The target is small ribosomal subunit protein bS6 from an Actinomycetes bacterium.

Target sequence: MRHYEAVIIYDMAVDPQEIQVSLDKTLATISAFEGTPGSVDRWGRRTFAYEVNHKREGYYIIASFAGEPATVAELDRSLGIADEVVRHKIIRLPDNVVAARAASV

Starting antibody Fv, numbered sequentially along each chain: VH: QVQLKESGPGILQPSQTLSLTCSFSGFSTSTSVFKVSWIRQPSGKGLEWLAHIYYSGKKDYNPSLKSRLKISKDTSNNQVFLKITSVDTADTATYYCVQDSPIYWGQGTSVTVSS VL: DIVLTQSPGSLAVSLGQRATISCRASESLNEDQEQKLHWYQQKPGQPPKLLIYRASSLDSGIPDRFSGSGSRTDFTLTINPVEADDVATYYCQQRSKLPYTFGAGTKLEIK

Predicted structure:
């Protein structure tokens, strides 16, 4: 299995309850596609200004998981279609990064 | 795989209330249809979004029809309902229920309003 | 309401050639969210089928001869090469702002 991190930015207009329902569905999708959900880090409401020149506000969630390429493909698709998700990005984590993070606990 | 099936009266008369039901069956978790929409299409015409309802029960309506629309759900039976009051011939269309995340369409149910 | 204007209303294309369908929005599909413009294919007697989501992403199981491009107000669906199975009506939809709206459709035929 490979290790990944999903950065998910939810629309500010979406209620916290709806964000939780969407997140639960996302975690279930990972499991349904032979992945294993990891930790979930809730950064909360943030203004993000990256080189894309706009000041995006959203509710930020960082979810780690282990899975196969099929896991990532379906997650990427489902998050891309979701109306409540403003942006998402899935990053594959190198094994040395995963090992370093486990050691820092 | 989520499957959606609409049911309705087929034919009704002007001034009546149109009642539609969307039934889900599907999987992997029964957890949630996060958001369901109703969309209609008059014969040979385009598509019109009517309303949606979230898992929480939060609703939004098309403003052009909002006074006549009521969307509701029965989560325990995996159903969503749409009512359209005071129908007229302009409400003749195929009505679809659509899961919005991910996007899956039902087969549609034909409704004719005739005097 | 955001009005989506599709052009042409219909087109006839020879097999193996390129078909290009335009969708123009009456206001920019917001910068806060990715371009929530979707393309659907509808064949007679069937519900619409999602082809392209967020302007340019191909849905699962859709052949790569379909592609989408554009941003802000101007969006394009391209079919290259056109095959007989592509005879259908094509709709764009925006989900950036309520109420969600559709284009009037473009009917594709083989000549």
């Amino acid at each position: 299995m490979r290790h990944y991190e999903a950065v998910i930015i939810y629309d500010m207009a979406v209620d916290p309850q709806e964000i939780q329902v969407s997140l639960d569905k996302t975690l279930a999708t990972i499991s349904a596609f032979e992945g294993t959900p990891g930790s979930v880090d809730r950064w909360g409401r943030r203004t993000f200004a990256y080189e894309v020149n706009h000041k995006r506000e959203g509710y930020y969630i960082i979810a780690s998981f282990a899975g196969e390429p099929a896991t990532v493909a379906e997650l990427d698709r489902s998050l891309g279609i979701a109306d409540e998700v403003v942006r998402h990005k899935i990053i594959r984590l190198p094994d040395n990064v995963v090992a370093a993070r486990a050691a820092s606990v | 795989q989520v499957q959606l099936k609409e049911s309705g009266p087929g034919i009704l008369q002007p001034s009546q209330t149109l009642s539609l039901t969307c039934s889900f069956s599907g999987f992997s978790t029964s957890t949630s249809v996060f958001k369901v929409s109703w969309i209609r299409q008059p014969s040979g015409k385009g598509l019109e979004w009517l309303a949606h309802i979230y898992y929480s029960g939060k609703k939004d309506y098309n403003p052009s029809l909002k006074s006549r629309l009521k969307i509701s759900k029965d989560t325990s039976n995996n159903q969503v309902f749409l009512k359209i009051t005071s129908v007229d011939t302009a409400d003749t269309a195929t009505y679809y229920c659509v899961q919005d995340s991910p996007i899956y369409w039902g087969q549609g149910t034909s409704v004719t309003v005739s005097s | 309401d955001i009005v989506l204007t599709q052009s042409p209303g219909s087109l006839a294309v020879s097999l193996g050639q390129r078909a290009t369908i335009s969708c123009r929005a009456s206001e920019s599909l917001n910068e806060d969210q990715e371009q929530k413009l979707h393309w659907y294919q509808q064949k007679p007697g069937q519900p619409p089928k999602l082809l392209i989501y967020r302007a340019s992403s191909l849905d699962s199981g859709i052949p790569d001869r379909f592609s989408g491009s554009g941003s802000r107000t101007d969006f394009t669906l391209t079919i290259n090469p056109v095959e007989a199975d592509d005879v259908a009506t094509y709709y764009c939809q925006q989900r950036s702002k309520l109420p969600y709206t559709f284009g009037a459709g473009t009917k594709l035929e083989i000549k």

Every structure and binding outcome here is predicted, not measured.

## Round 1: VH 34

What does VH Phe34→Ile do in CDR-H1?

Result: Predicted binding is about unchanged, so the start remains the working design. The ring lies against the target's helical Glu18, Val21 and Ser22, plus Glu84. The smaller isoleucine meets Ser22 and Lys25 instead, while the VH Ser32 backbone gains a hydrogen bond to target Lys25. Gains and losses may cancel.

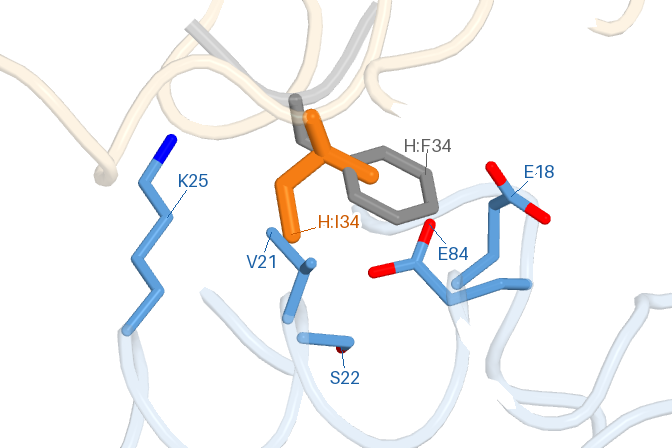
VH Phe34→Ile, old side chain gray and new orange, with target Glu18, Val21, Ser22, Lys25 and Glu84 in blue. Here and below, any dashes link polar atoms that lie close in one sampled model; the discussion ignores those that don't recur across predictions.

## Round 2: VH 100

How does VH Asp100→Glu fare in CDR-H3?

Result: It underperforms in silico and is dropped. The aspartate sits near target Asp83, a fellow negative charge. Glutamate makes no lasting contact, and neighbouring VH Ser101 loses a hydrogen bond to target Lys25. The longer side chain may disturb the loop.

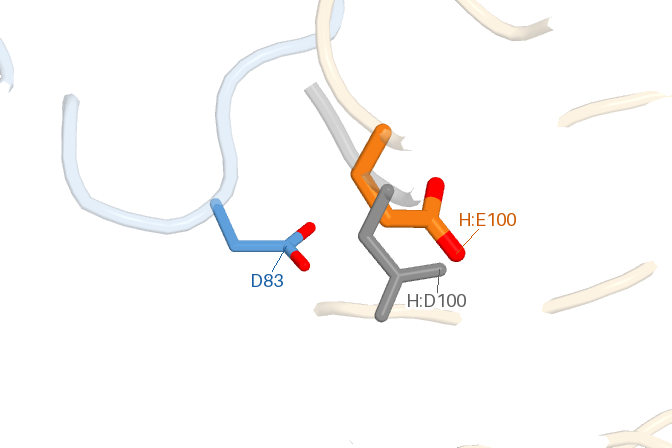
VH Asp100→Glu with target Asp83.

## Round 3: VL 53

What follows from VL Tyr53→Glu, in the framework?

Result: The swap is predicted to weaken binding greatly and is discarded. Tyrosine covers target Arg77, Gly80 and Ile81 on a second helix, whereas the variant cannot be placed reliably. This patch probably needs a broad ring more than a charge complementing the arginine.

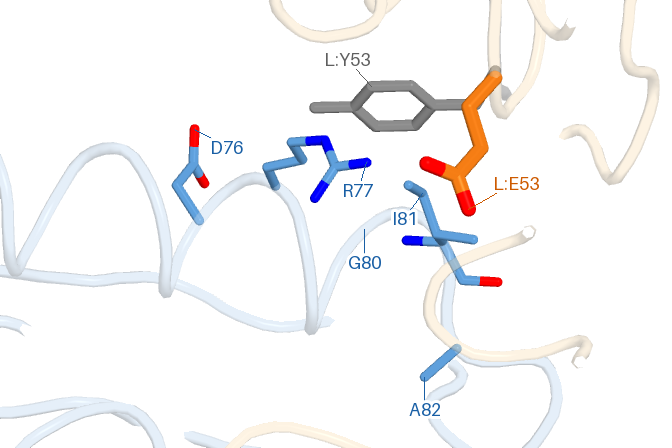
VL Tyr53→Glu overlaid on the working design's pose, with target Arg77, Gly80 and Ile81.

## Round 4: VL 59

What happens with VL Asp59→Asn in CDR-L2?

Result: The variant is expected to be a weaker binder and is not kept. A salt bridge to target Arg77 becomes an ordinary hydrogen bond. Since the two side chains are similar in shape, the charge itself seems to matter.

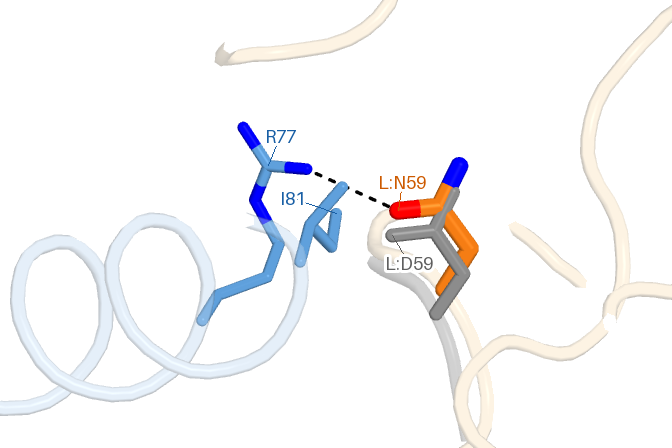
VL Asp59→Asn with target Arg77 and Ile81.

## Round 5: VL 95

How does VL Arg95→Leu fare in CDR-L3?

Result: It underperforms badly in silico and is dropped. Arginine rests against Asp83, in a target loop, and forms a salt bridge with it. Leucine cannot pair with that charge, which may be why no dependable binding arrangement emerges.

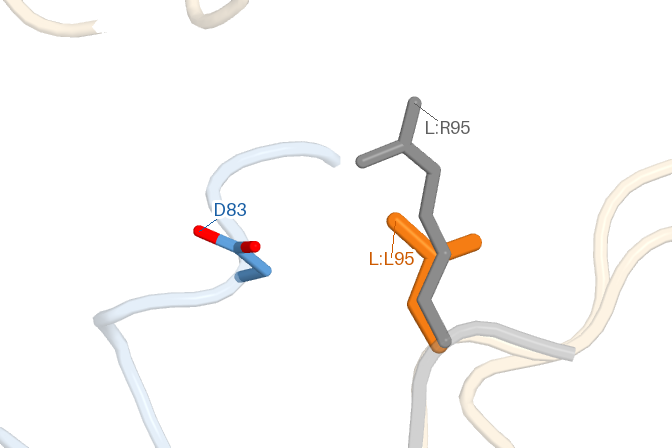
VL Arg95→Leu with target Asp83.

## Round 6: VH 35, VH 56, VL 33

What comes of VH Lys35→Ala + VH Ser56→Asn + VL Gln33→Asn, in CDR-H1, H2 and L1?

Result: The trio is predicted to weaken binding sharply and is discarded. In the working design, the lysine forms a salt bridge with target Asp83, the serine hydrogen-bonds to Glu18, and the glutamine touches Val86. The variant's placement is uncertain, and no single swap can be blamed.

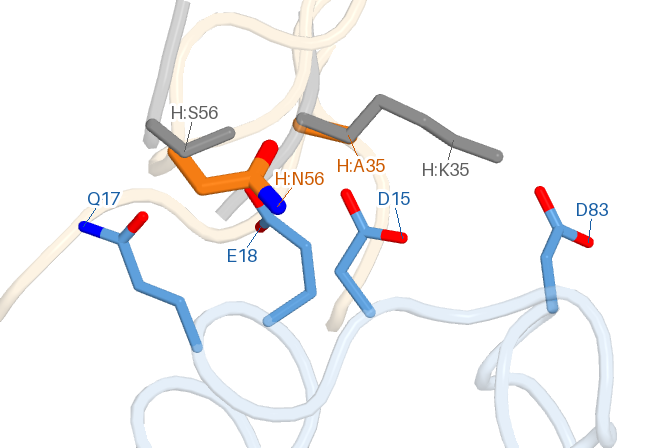
VH Ser56→Asn + VH Lys35→Ala overlaid on the working design's pose, with target Gln17, Glu18 and Asp83.

## Round 7: VL 95

What about VL Arg95→Asn?

Result: This is expected to be a much weaker binder and is set aside. Asparagine touches and hydrogen-bonds to target Asp83, but the salt bridge is gone, as is the VH Ser56 backbone bond to target Glu18. Together with leucine, it suggests that neither grease nor neutral polarity replaces arginine's charge and reach.

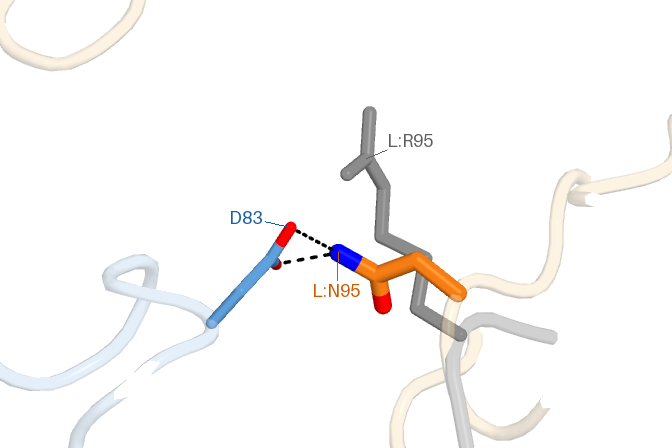
VL Arg95→Asn with target Asp83.

## Round 8: VH 103, VL 32, VL 60

What do VH Ile103→Thr + VL Asp32→Ala + VL Ser60→Ala do in CDR-H3, L1 and L2?

Result: Predicted binding holds about level, and the working design stays. Threonine gives up most of the contact with target Ile81, although VL Leu50 now meets it. VL Ala32 settles against target Phe48 and Tyr50, and its backbone bonds to Arg87, possibly compensating. VL 60 only grazes target Arg77 either way.

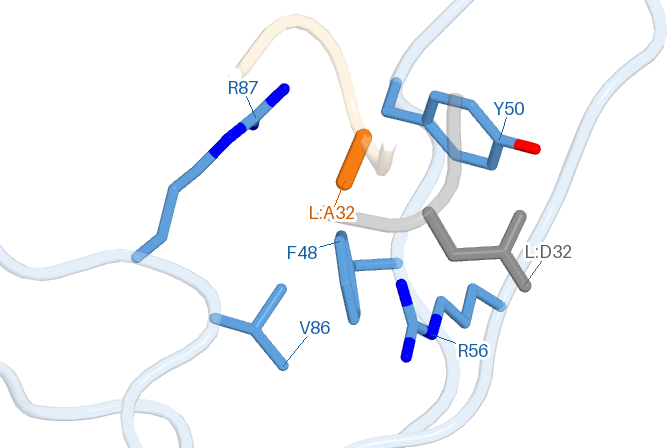
VL Asp32→Ala with target Phe48, Tyr50, Val86 and Arg87.

## Round 9: VH 56

What follows from VH Ser56→Ala in CDR-H2?

Result: The swap is predicted to strengthen binding and enters the working design. The serine's side-chain hydrogen bond to target Glu18 disappears, but alanine nestles against Gln17 and Glu18 and keeps the backbone bond. The backbones of VH Tyr55, Gly57 and Lys58 now bond to that glutamate too. Removing the hydroxyl apparently lets the loop cradle the carboxylate, outweighing a lost bond from VH Ser101 to target Lys25.

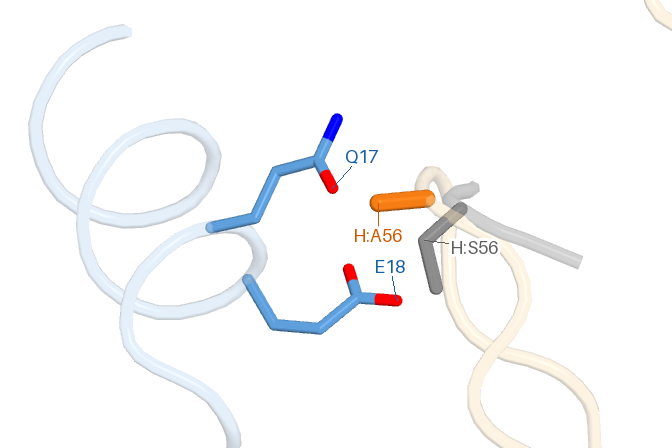
VH Ser56→Ala with target Gln17 and Glu18.

## Round 10: VH 57, VH 102, VL 95

How do VH Gly57→Val + VH Pro102→Asp + VL Arg95→Val fare in CDR-H2, H3 and L3?

Result: They underperform severely in silico and are dropped. The glycine's backbone bonds to target Glu18, the proline brushes Arg77, and the arginine pairs with Asp83. The variant finds no reliable fit. Earlier rounds make the lost arginine a suspect, though valine could also strain the loop at the glycine.

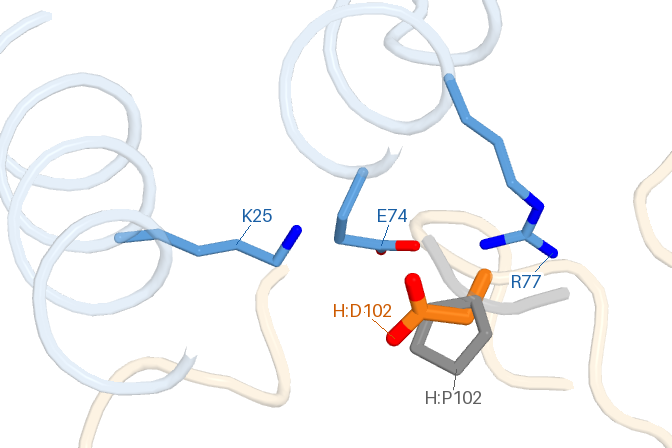
VH Pro102→Asp with target Lys25, Glu74 and Arg77.

## Round 11: VH 102, VL 53, VL 59

What comes of VH Pro102→Ala + VL Tyr53→Arg + VL Asp59→Pro?

Result: A far weaker binder is expected, so none is kept. All three original residues face target Arg77, the proline only marginally. The swaps remove the ring and the salt bridge and introduce a like charge, which together may explain why the model cannot settle on a placement.

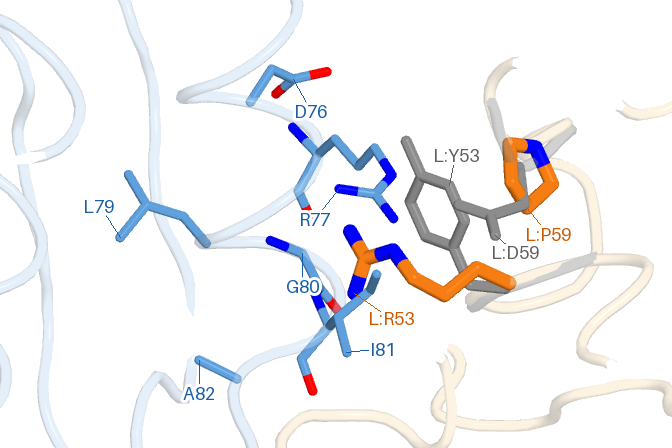
VL Tyr53→Arg + VL Asp59→Pro overlaid on the working design's pose, with target Arg77, Gly80 and Ile81.

## Round 12: VH 55, VH 101, VL 34

What do VH Tyr55→Ser + VH Ser101→Ala + VL Glu34→Pro do in CDR-H2, H3 and L1?

Result: They are predicted to weaken binding substantially and are discarded. Serine barely reaches target Glu18 and Val21, which the tyrosine engaged, and VH Phe34 also loses its grip on that helix. VH Ala101 adds contact with target Ile81 and Ala82, while VL 34 stays marginal. Lost aromatic packing is a plausible cause, though it is not isolated.

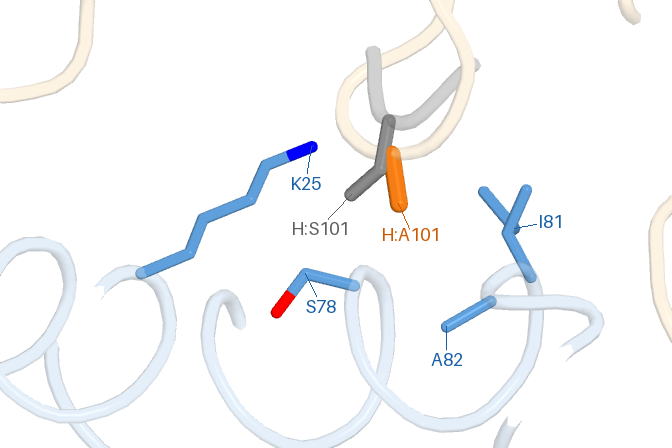
VH Ser101→Ala with target Lys25, Ile81 and Ala82.

## Round 13: VH 31, VH 35, VL 33

What happens with VH Thr31→Ile + VH Lys35→Leu + VL Gln33→Glu, in CDR-H1 and L1?

Result: The variant performs about equally in silico, leaving the working design in place. Leucine still touches target Asp83 but forfeits the salt bridge. Isoleucine lies against target Val21, Asp24 and Lys25, where threonine hardly reached, perhaps offsetting that loss. Neither residue at VL 33 holds a contact.

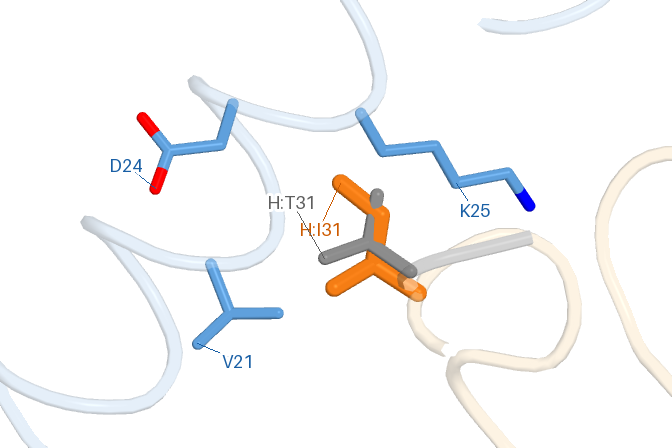
VH Thr31→Ile with target Val21, Asp24 and Lys25.

## Round 14: VH 54, VL 59, VL 95

How do VH Tyr54→His + VL Asp59→Trp + VL Arg95→Lys fare in CDR-H2, L2 and L3?

Result: They underperform heavily in silico and are dropped. The original residues supply packing against target Glu18 and salt bridges to Arg77 and Asp83. The variant has no trustworthy placement. Lysine preserves the positive charge, but the accompanying swaps hide whether it could replace arginine.

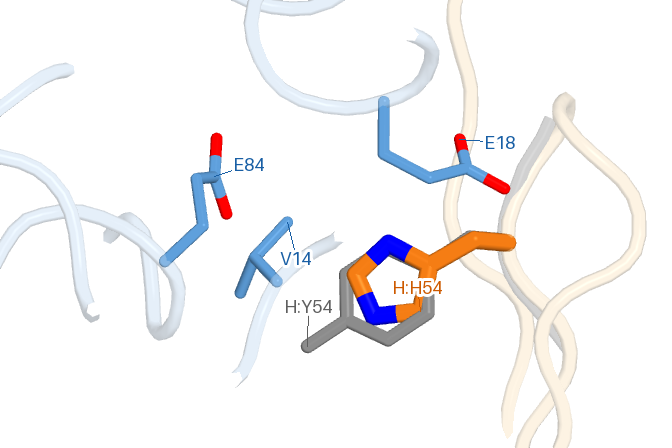
VH Tyr54→His overlaid on the working design's pose, with target Val14, Glu18 and Glu84.

## Round 15: VH 32, VH 54, VH 55

What follows from VH Ser32→Ala + VH Tyr54→Phe + VH Tyr55→Arg, in CDR-H1 and H2?

Result: The variant is expected to be a much weaker binder and is set aside. Alanine still skims target Lys25, and phenylalanine still meets Glu18. Arginine keeps contact with target Val21 but lacks the tyrosine's backbone bond to Glu18. These modest changes do not fully explain so large a drop.

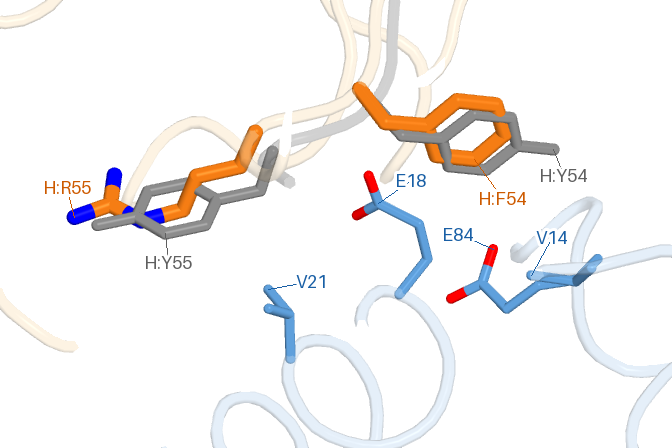
VH Tyr55→Arg + VH Tyr54→Phe with target Val14, Glu18, Val21 and Glu84.

## Round 16: VH 58, VL 34, VL 96

What do VH Lys58→Ser + VL Glu34→Asn + VL Ser96→Asp do in CDR-H2, L1 and L3?

Result: They outperform the working design in silico and are carried forward. Serine gives up the lysine's contact with target Val14, but keeps the backbone bond to Glu18 and adds a side-chain one. Where the glutamate only skimmed the target's strand, asparagine packs against Val86 and Arg87 and hydrogen-bonds to His88 and the backbones of Leu79 and Val86. VL 96 has no lasting contact before or after. The new bonds probably help, but credit cannot be divided.

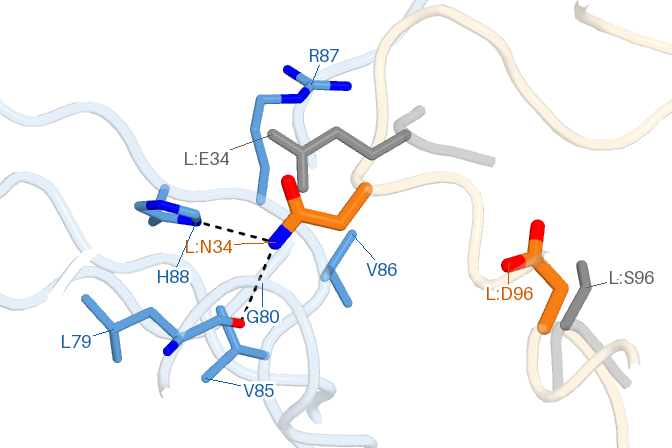
VL Glu34→Asn + VL Ser96→Asp with target Leu79, Val86, Arg87 and His88.

## The design and its target

The best design carries VH Ser56→Ala + VH Lys58→Ser + VL Glu34→Asn + VL Ser96→Asp. It has a confidently modelled interface and is expected to be a far stronger binder than the start.

Final sequence: VH: QVQLKESGPGILQPSQTLSLTCSFSGFSTSTSVFKVSWIRQPSGKGLEWLAHIYYAGSKDYNPSLKSRLKISKDTSNNQVFLKITSVDTADTATYYCVQDSPIYWGQGTSVTVSS VL: DIVLTQSPGSLAVSLGQRATISCRASESLNEDQNQKLHWYQQKPGQPPKLLIYRASSLDSGIPDRFSGSGSRTDFTLTINPVEADDVATYYCQQRDKLPYTFGAGTKLEIK

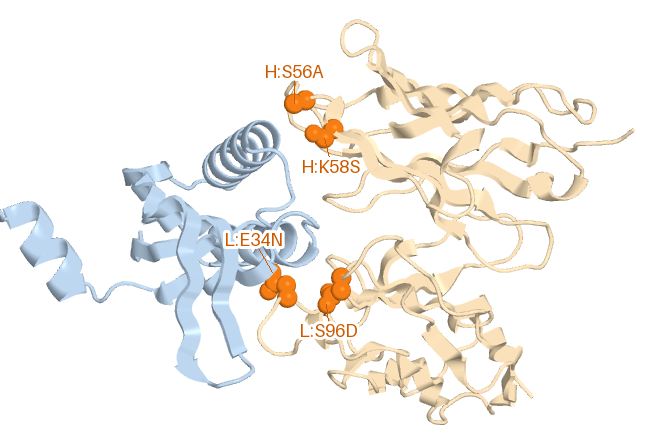
The final complex, target pale blue and binder pale orange, with side chains that differ from the start as orange spheres.

The predictions favor charge pairing at two sites: arginine at VL 95 for target Asp83, and aspartate at VL 59 for target Arg77. They also favor an aromatic ring at VL 53, over target Arg77 and Ile81.

Around target Glu18, they favor a CDR-H2 backbone that supplies hydrogen bonds, with alanine at VH 56. On evidence from combined swaps only, they also support tyrosines at VH 54 and 55, glycine at VH 57, serine at VH 58, and a short, neutral amide at VL 34 against the target's strand. VH 34 accepts either phenylalanine or isoleucine.

The predictions argue against neutralizing VL 95 or VL 59, trading the VL 53 ring for a charge, or lengthening VH Asp100.